A minibinder against a DUF3108 domain-containing protein

The starting design is a 70-residue, three-helix minibinder set against a DUF3108 domain-containing protein from Halomonas rituensis, in a site built mostly from strands. All structures and binding effects described here come from computation, and none has been measured.

Target: MAQAATHTQQTPLAEPKPFEAQYRFEMRGWPSATITHQFTQEGNHWLSDMSFSVTVAKGAERSRFVVNEDSVHSLIYSSSYALFGIGETYQLEEAEMLLPDRQAALFELSRQAGNQGCVITSPCEINYLDHRGREEQFVYYLVQRGPISLPAGEYDAVTVALVDAEKPDRKLQLSFHPDFPGLVLSADYRREGRRETTLSLTHFQPQGGATP

Starting design: DEEEEKIKAMYKEAMKALKFVKSFGPLDVIKYMDDFDDDFDSDDEDADDGEKEIRRMAKKILKKLLKRMQ

Folding the sequences together gives this model.
Amino acid sequence: MAQAATHTQQTPLAEPKPFEAQYRFEMRGWPSATITHQFTQEGNHWLSDMSFSVTVAKGAERSRFVVNEDSVHSLIYSSSYALFGIGETYQLEEAEMLLPDRQAALFELSRQAGNQGCVITSPCEINYLDHRGREEQFVYYLVQRGPISLPAGEYDAVTVALVDAEKPDRKLQLSFHPDFPGLVLSADYRREGRRETTLSLTHFQPQGGATP
Amino acid sequence: DEEEEKIKAMYKEAMKALKFVKSFGPLDVIKYMDDFDDDFDSDDEDADDGEKEIRRMAKKILKKLLKRMQ
């Protein structure tokens, strides 16, 4: 029935570790911006916070979730934005989330990214709730493993391509740190081969004495 | 006319800011970059209330500017 859900992981998924990260976000035709990502622990809950703030605009997303051996469980999610002081705030409660919220989904994807069974001819699925609680589905496959060079330094990386099957000329490549689940190293979005948006790690600080 | 086309171009530039605030997360990019409506003459029925208000205010301001330029 659910063939995409039958991935067998021989090696345990990496354990969550707290960190801080900053990114340079670039969108075609727009000045670059800094995104801040904090991943912290409160008891057995994990908090993933992404935000930015510039003079006329701000945005933030926060997810609180539990990390199990091979899955995540979202407890509460919030998202907000404002442009010129006008915006919206959304919140999803646990009972509304039968799938991970998109912050928790990013964490889950980062842990599953190295799965050798996720190849272009047999891709894997990612299913999650957007900020309004609507279901989203994409496919992904492993592109490569190897080092990448970023403003923050050089890192071993696991790189996947995320694709909407209905729009195959559009591809998001995400590179993840193999030892820090949830940490994006870079993102590169392209449409018809043209780069539209990039995210690049500019600062990375492990927390709590975790080994780099 | 030429002034009206300038106003439409200004609207497209203003909408880049809205696009940015709605697509800054890694997974949000693939969702919002392709389907984002920046056409002055169209309505986006899927927009939330904040987005609708931002678009309405932007159009109102630019229409007032067009009248003053004439």

The binder's first helix lays Phe20 and Phe24 on a largely nonpolar surface around the target's Phe52. Its second helix brings Leu27 to the target's Leu106 and Ile30 to Leu162, while its third rests on Ile86. An acidic binder loop runs between these last two helices. Each candidate carries swaps in the binder and is compared with the reference, the best design so far.

(1) Swapping Pro26 to Phe, Leu27 to Met and Glu53 to Gln is predicted to weaken binding. Phe26 reaches further, to the target's Ile35 and Leu199, and Met27 trades the target's Arg102 for Ala105 and Leu162. Gln53 stays on the target's Ile86. However, the first helix loses packing on the target's Met27 and Trp30, suggesting that the added bulk shifts the binder. The starting design remains the reference.

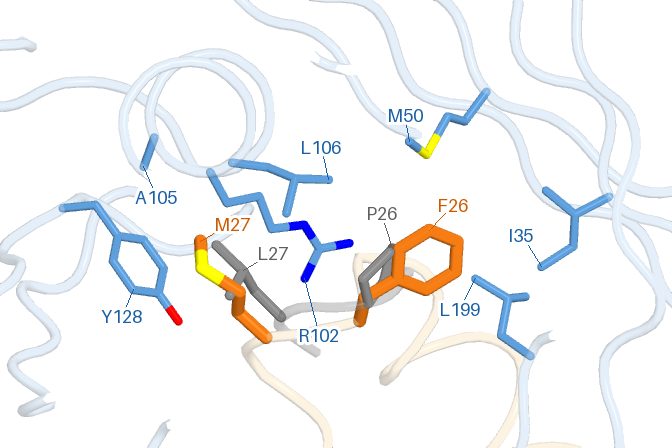
Pro26 to Phe and Leu27 to Met near the target's Met50, Leu106 and Tyr128, with old side chains gray, new ones orange and target residues blue. Throughout, dashed lines are the polar contacts of just the one model drawn; a bond that most other predictions lack is treated as absent in the text.

(2) Ala17 to Pro with Asp28 to Ser is predicted to strengthen binding. Pro17 keeps alanine's contacts with the target's Trp30 and Leu83. Ser28 replaces a salt bridge to the target's Arg102 with a hydrogen bond and removes a negative charge near Glu61, which may relieve repulsion. The binder's Asp46 also gains salt bridges to the target's Arg132 and Arg134. Both swaps enter the reference.

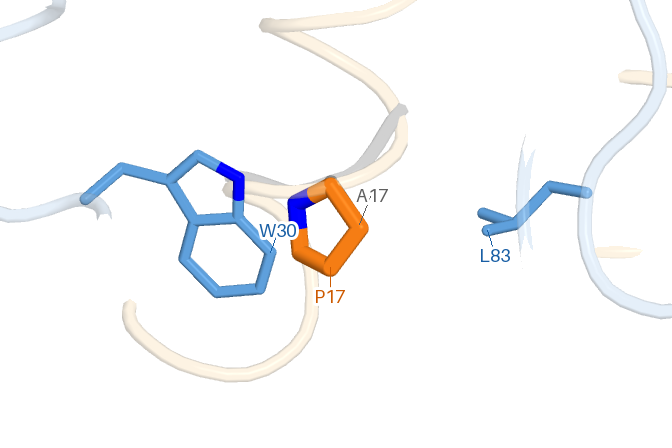
Ala17 to Pro beside the target's Trp30 and Leu83.

(3) Pro17 to Met and Ile54 to Val are together predicted to weaken binding greatly. Met17 touches the same target residues as proline, but the shorter Val54 no longer reaches the target's Leu83. The binder's Lys19 and Phe20 lose packing on the target's Met27 and Trp30, respectively. A looser nonpolar fit is plausible, and neither swap is kept.

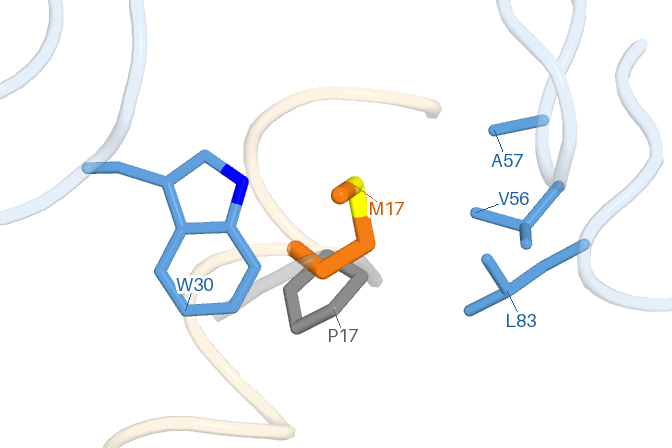
Pro17 to Met among the target's Trp30, Val56, Ala57 and Leu83.

(4) With Lys16 to His and Asp48 to Asn, binding is predicted to weaken sharply, and the binder cannot be placed reliably. In the reference, which stands, Lys16 lies on the target's Trp30 and hydrogen-bonds to the Gly29 backbone, while Asp48 hydrogen-bonds to the target's Tyr81 and Tyr90. Histidine lacks lysine's reach and asparagine is a weaker acceptor than aspartate, so either could be responsible.

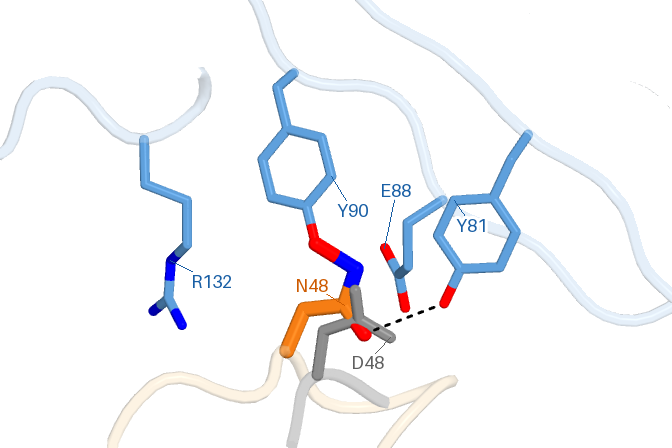
Asp48 to Asn near the target's Tyr81, Glu88 and Tyr90.

(5) Phe20 to Tyr, Lys31 to Asn and Glu53 to Asp give a candidate predicted to weaken binding. Tyr20 keeps its packing and adds hydrogen bonds to the target's backbone at Phe25 and Ala33. Asn31 exchanges a salt bridge with the target's Glu136 for hydrogen bonds to Arg102 and Tyr128. Asp53 only grazes the target's Ile86, and the binder's Tyr32 leaves the target's His131. The new bonds apparently do not repay these losses, and the swaps are dropped.

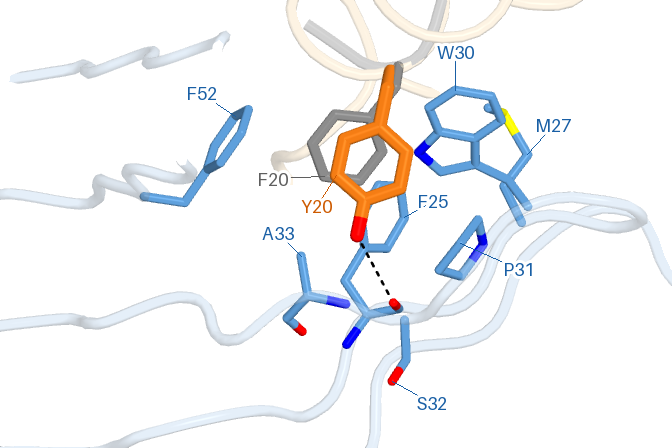
Phe20 to Tyr among the target's Phe25, Trp30, Ala33 and Phe52.

(6) Asp34 to Glu plus Ile54 to Thr is predicted to weaken binding severely, leaving no dependable bound arrangement. Asp34 had paired with the target's Arg170 and hydrogen-bonded to Tyr189, and Ile54 had covered the target's Leu83 and Ile86. A longer acid may fit the first site poorly, and a small polar residue the second. The reference is unchanged.

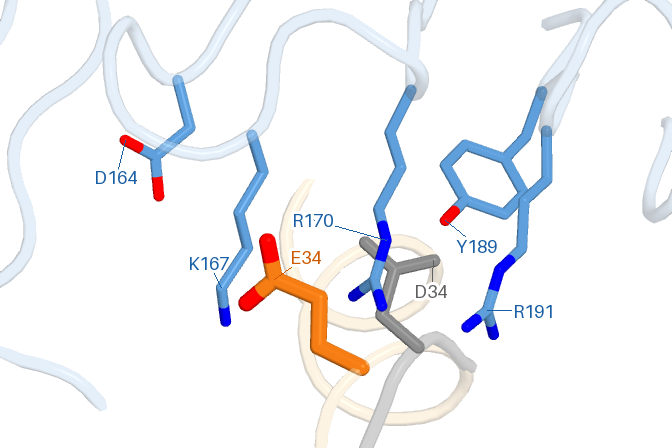
Asp34 to Glu near the target's Arg170, Tyr189 and Arg191.

(7) Val21 to Ile, Gly25 to Ser and Ile30 to Leu are jointly predicted to strengthen binding. The larger Ile21 retains the target's Phe52 and Tyr81 and adds Ala57 and Leu83. Ser25 hydrogen-bonds to the target's Glu61, where glycine had no lasting contact. Leu30 fills the same pocket as isoleucine, formed by the target's Phe138, Leu162, Leu172 and Tyr189. Fuller packing and the new polar link may both contribute, and this becomes the reference.

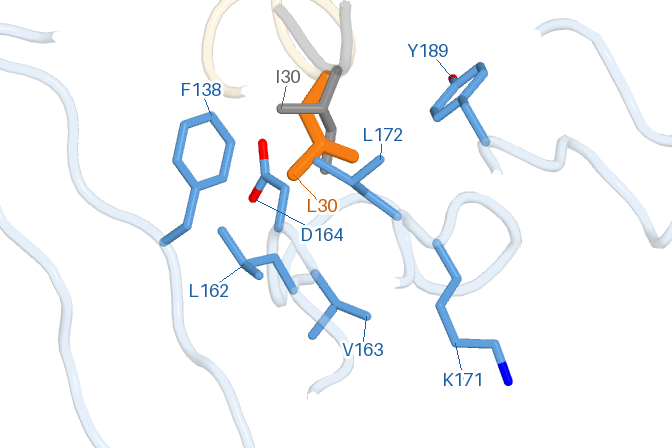
Ile30 to Leu among the target's Phe138, Leu162, Leu172 and Tyr189.

(8) Asp34 to Gly with Asp48 to Glu is predicted to weaken binding. Gly34 bonds to the target's Arg170 and Arg191 through its backbone, but gives up the salt bridges to them and the hydrogen bond to Tyr189. Glu48 keeps its bonds to the target's Tyr81 and Tyr90 and reaches His131 and Arg132, yet the binder's Asp46 loses its salt bridges. Poorer charge pairing may explain the result. Both aspartates are retained.

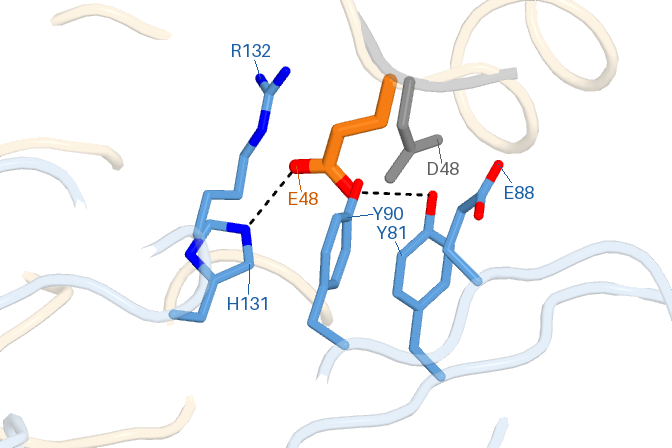
Asp48 to Glu near the target's Tyr81, Tyr90, His131 and Arg132.

(9) Swapping Leu27 to Ala and Glu51 to Asp is predicted to weaken binding drastically, with no trustworthy placement of the binder. Leu27 had packed against the target's Arg102, Ala105, Leu106 and Tyr128, a space alanine cannot fill. Glu51 bonded to the target's Tyr81 through its backbone, which aspartate shares. This points toward position 27 without isolating it. The reference stands.

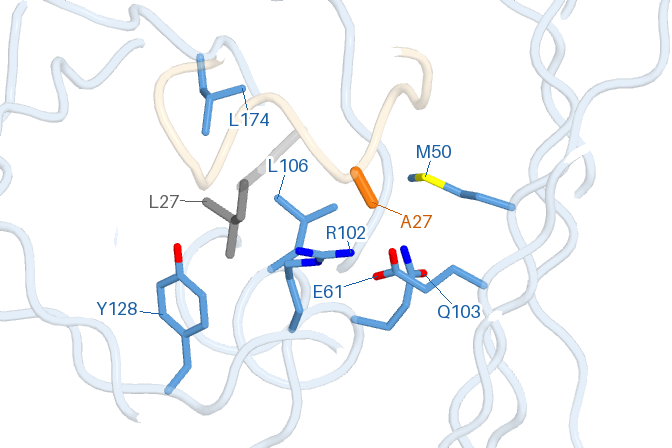
Leu27 to Ala, laid onto the reference pose, near the target's Arg102, Leu106 and Tyr128.

(10) Pro17 to Ser and Leu30 to Met are predicted to weaken binding. Both keep their target partners, and Met30 adds the target's Val163. Elsewhere, the binder's Phe20, Leu27 and Tyr32 lose contacts with the target's Ile35, Tyr128 and His131, respectively. The local contacts do not explain the decline, and the swaps are discarded.

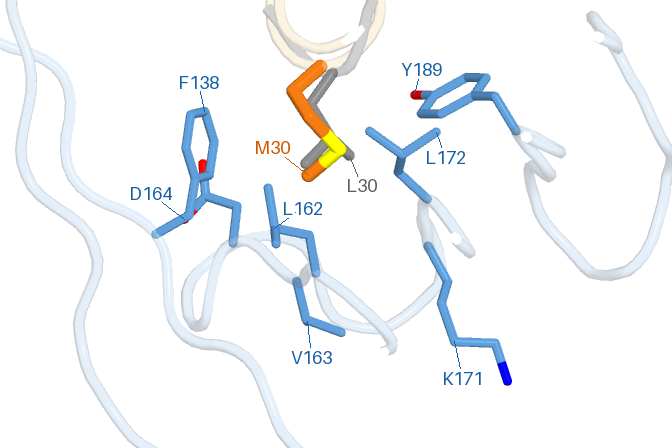
Leu30 to Met beside the target's Phe138, Leu162, Val163 and Leu172.

(11) The combination of Phe20 to Leu, Ser23 to Leu and Asp34 to Gln is predicted to weaken binding. Leu20 loses the target's Met27, Trp30 and Ile35, which the broad aromatic ring had reached, and Leu23 makes only glancing contact. Neutral Gln34 forfeits the salt bridges to the target's Arg170 and Arg191 and the bond to Tyr189. Both packing and charge pairing appear to suffer, so the reference is kept.

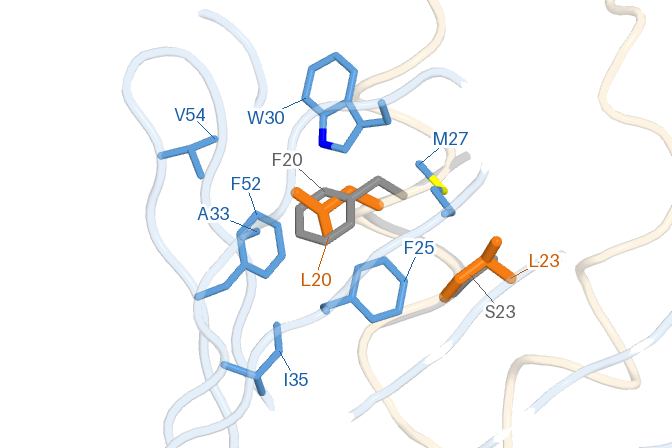
Phe20 to Leu and Ser23 to Leu near the target's Phe25, Met27, Trp30 and Phe52.

(12) With Leu18 to Ile and Asp34 to Glu, binding is predicted to weaken. Position 18 only brushes the target's Leu83 either way. Glu34 forms salt bridges with the target's Lys167 and Arg170 but leaves Tyr189 and Arg191. Since the charge is preserved, aspartate's shorter length probably matters here. Neither swap is adopted.

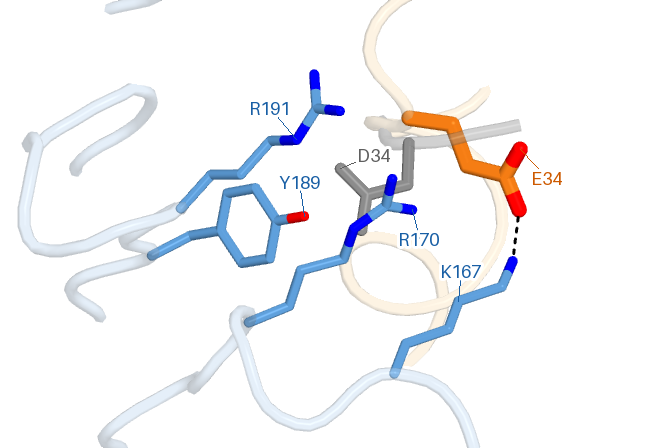
Asp34 to Glu among the target's Lys167, Arg170, Tyr189 and Arg191.

(13) Asp34 to Trp together with Asp49 to Tyr is predicted to weaken binding. Trp34 packs against the target's Phe138, Asp164, Lys167 and Arg170 but makes none of aspartate's polar bonds. Tyr49 removes a negative charge near the target's Glu88 while scarcely touching it. Added bulk and reduced repulsion seem insufficient compensation, and the reference holds.

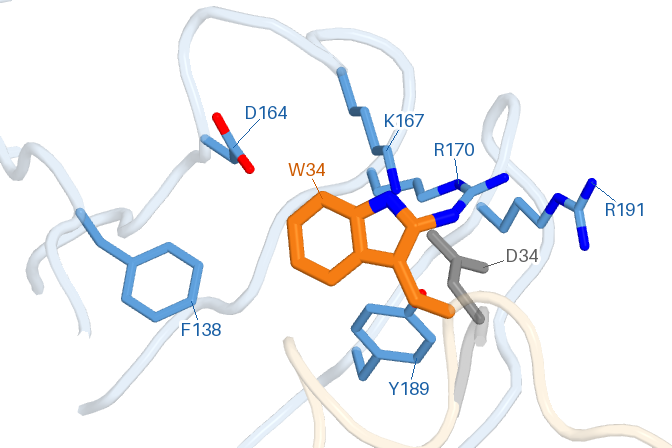
Asp34 to Trp near the target's Phe138, Asp164, Lys167 and Arg170.

(14) Ser23 to Asn and Met57 to Ile are predicted to strengthen binding. Asn23, like serine, only skims the target's Phe25, and Ile57 touches the target's Ile86 less than methionine did. Elsewhere, the binder's Ser25 gains a hydrogen bond to the target's Arg102 and its Met33 reaches the target's Glu196, though Phe20 and Leu27 of the binder shed some contacts. The swapped residues' own contacts do not account for the gain. Both join the reference.

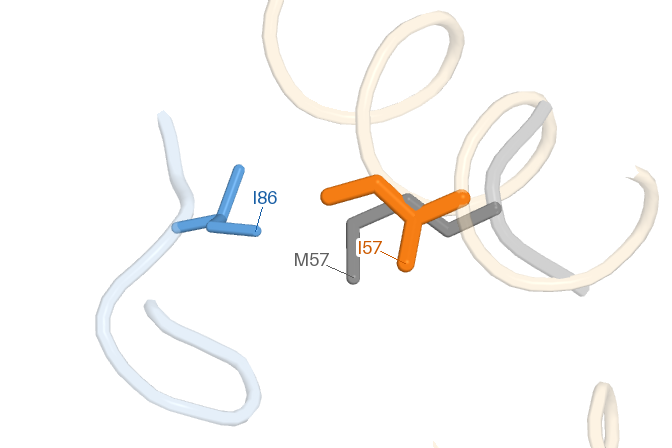
Met57 to Ile beside the target's Ile86.

(15) Lys6 to Leu with Met33 to Gly is predicted to weaken binding. Position 6 has no persistent target contact in either form. Met33 had spanned the target's Met27, Tyr189, Glu196 and Thr197, whereas glycine hardly meets Tyr189. Lost packing is the likely cause, perhaps compounded by glycine's tendency to loosen helices. The swaps are not kept.

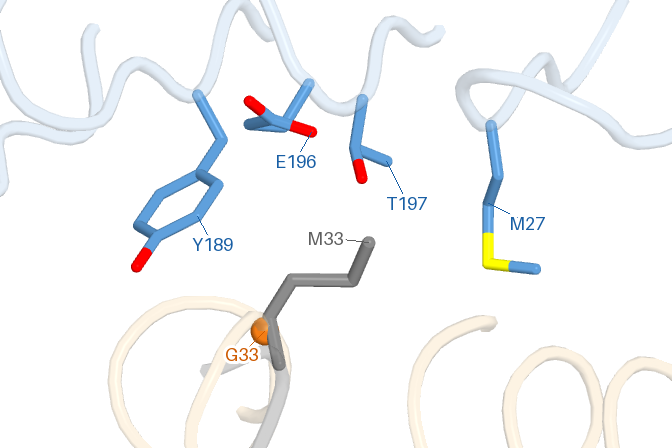
Met33 to Gly near the target's Met27, Tyr189, Glu196 and Thr197.

(16) Lys16 to Met and Asp48 to Glu yield a candidate predicted to weaken binding. Met16 still lies on the target's Trp30 but cannot hydrogen-bond to the Gly29 backbone as lysine did. Glu48 loses the target's Tyr81 and Tyr90, and the binder's Asp46 loses its salt bridges, as in candidate 8. The longer acid may disturb this loop. The reference is unchanged.

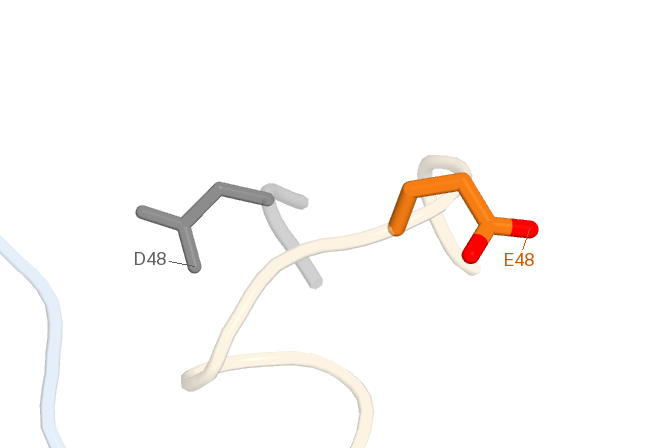
Asp48 to Glu, with the old binder laid onto the new pose and no target residue close enough to draw.

(17) Ala14 to Ile, Val29 to Ile and Met33 to Gly are together predicted to weaken binding. Ile14 gains the target's Phe84 and Ile29 adds its Thr197, but Gly33 again gives up methionine's packing. The binder's Asp35 also loses salt bridges to the target's Lys167 and Arg170. The larger isoleucines apparently cannot offset this, and the reference stays.

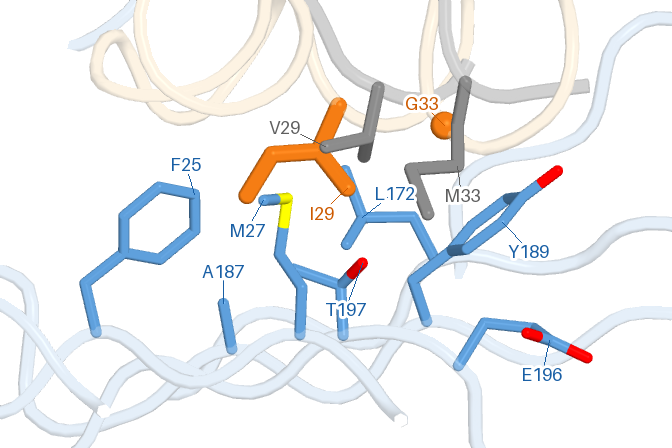
Val29 to Ile and Met33 to Gly near the target's Met27, Leu172, Tyr189 and Thr197.

(18) Leu18 to Val, Phe24 to His and Asp48 to Ile are predicted to weaken binding greatly, and no reliable complex emerges. Leu18 was peripheral, but Phe24 lay on the target's Ile35, Met50, Phe52, Gly59 and Ala60, a surface likely to suit polar histidine poorly. Isoleucine cannot reproduce the hydrogen bonds from Asp48 to the target's Tyr81 and Tyr90. Either change could dominate, and the candidate is set aside.

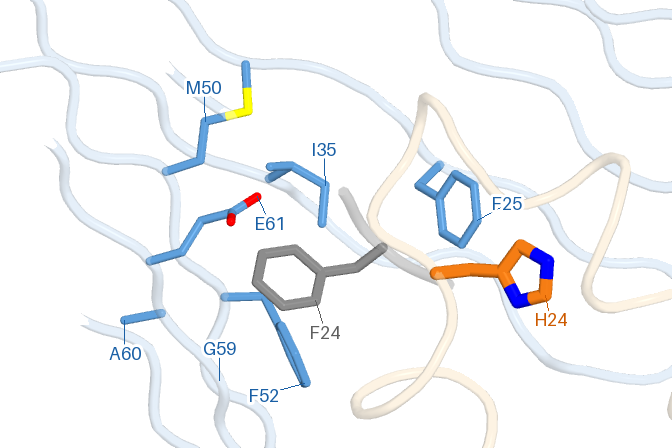
Phe24 to His, laid onto the reference pose, near the target's Ile35, Met50 and Phe52.

Candidate 14 is the best design overall. It carries Pro17, Ile21, Asn23, Ser25, Ser28, Leu30 and Ile57, which together are predicted to strengthen binding greatly over the start, with a confidently modelled interface.

Final design: DEEEEKIKAMYKEAMKPLKFIKNFSPLSVLKYMDDFDDDFDSDDEDADDGEKEIRRIAKKILKKLLKRMQ

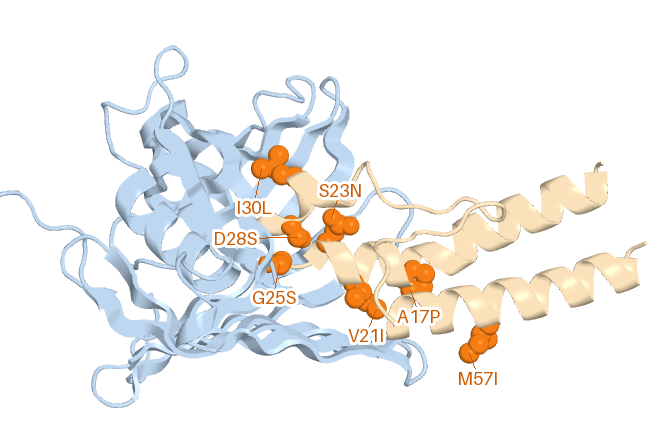
The final complex, with the target pale blue, the binder pale orange and side chains that differ from the start as orange spheres.

Because the swaps came in groups, individual preferences remain inferences. The predictions favor a well-filled nonpolar interface, with the binder's Phe20, Ile21 and Phe24 around the target's Phe52 and its Pro17 beside the target's Trp30. They also favor Leu27 against the target's Leu106 and Tyr128, Leu30 in the Phe138 and Leu162 pocket, Met33 over the target's Tyr189, and Ile54 on the target's Leu83 and Ile86.

For polar contacts, the predictions favor binder Lys16 at the target's Gly29 backbone, binder Ser25 bonding to the target's Glu61 and Arg102, neutral serine at 28, and binder Lys31 near the target's Glu136. They prefer short acids in the binder loop: Asp34 for the target's Tyr189 beside its arginines, and Asp48 for its Tyr81 and Tyr90, with binder Asp35 and Asp46 pairing with nearby basic residues. They disfavor shrinking the nonpolar side chains at binder positions 20, 27, 33 and 54, making position 24 polar, and lengthening or neutralizing Asp34 or Asp48, even when the replacement brings new contacts.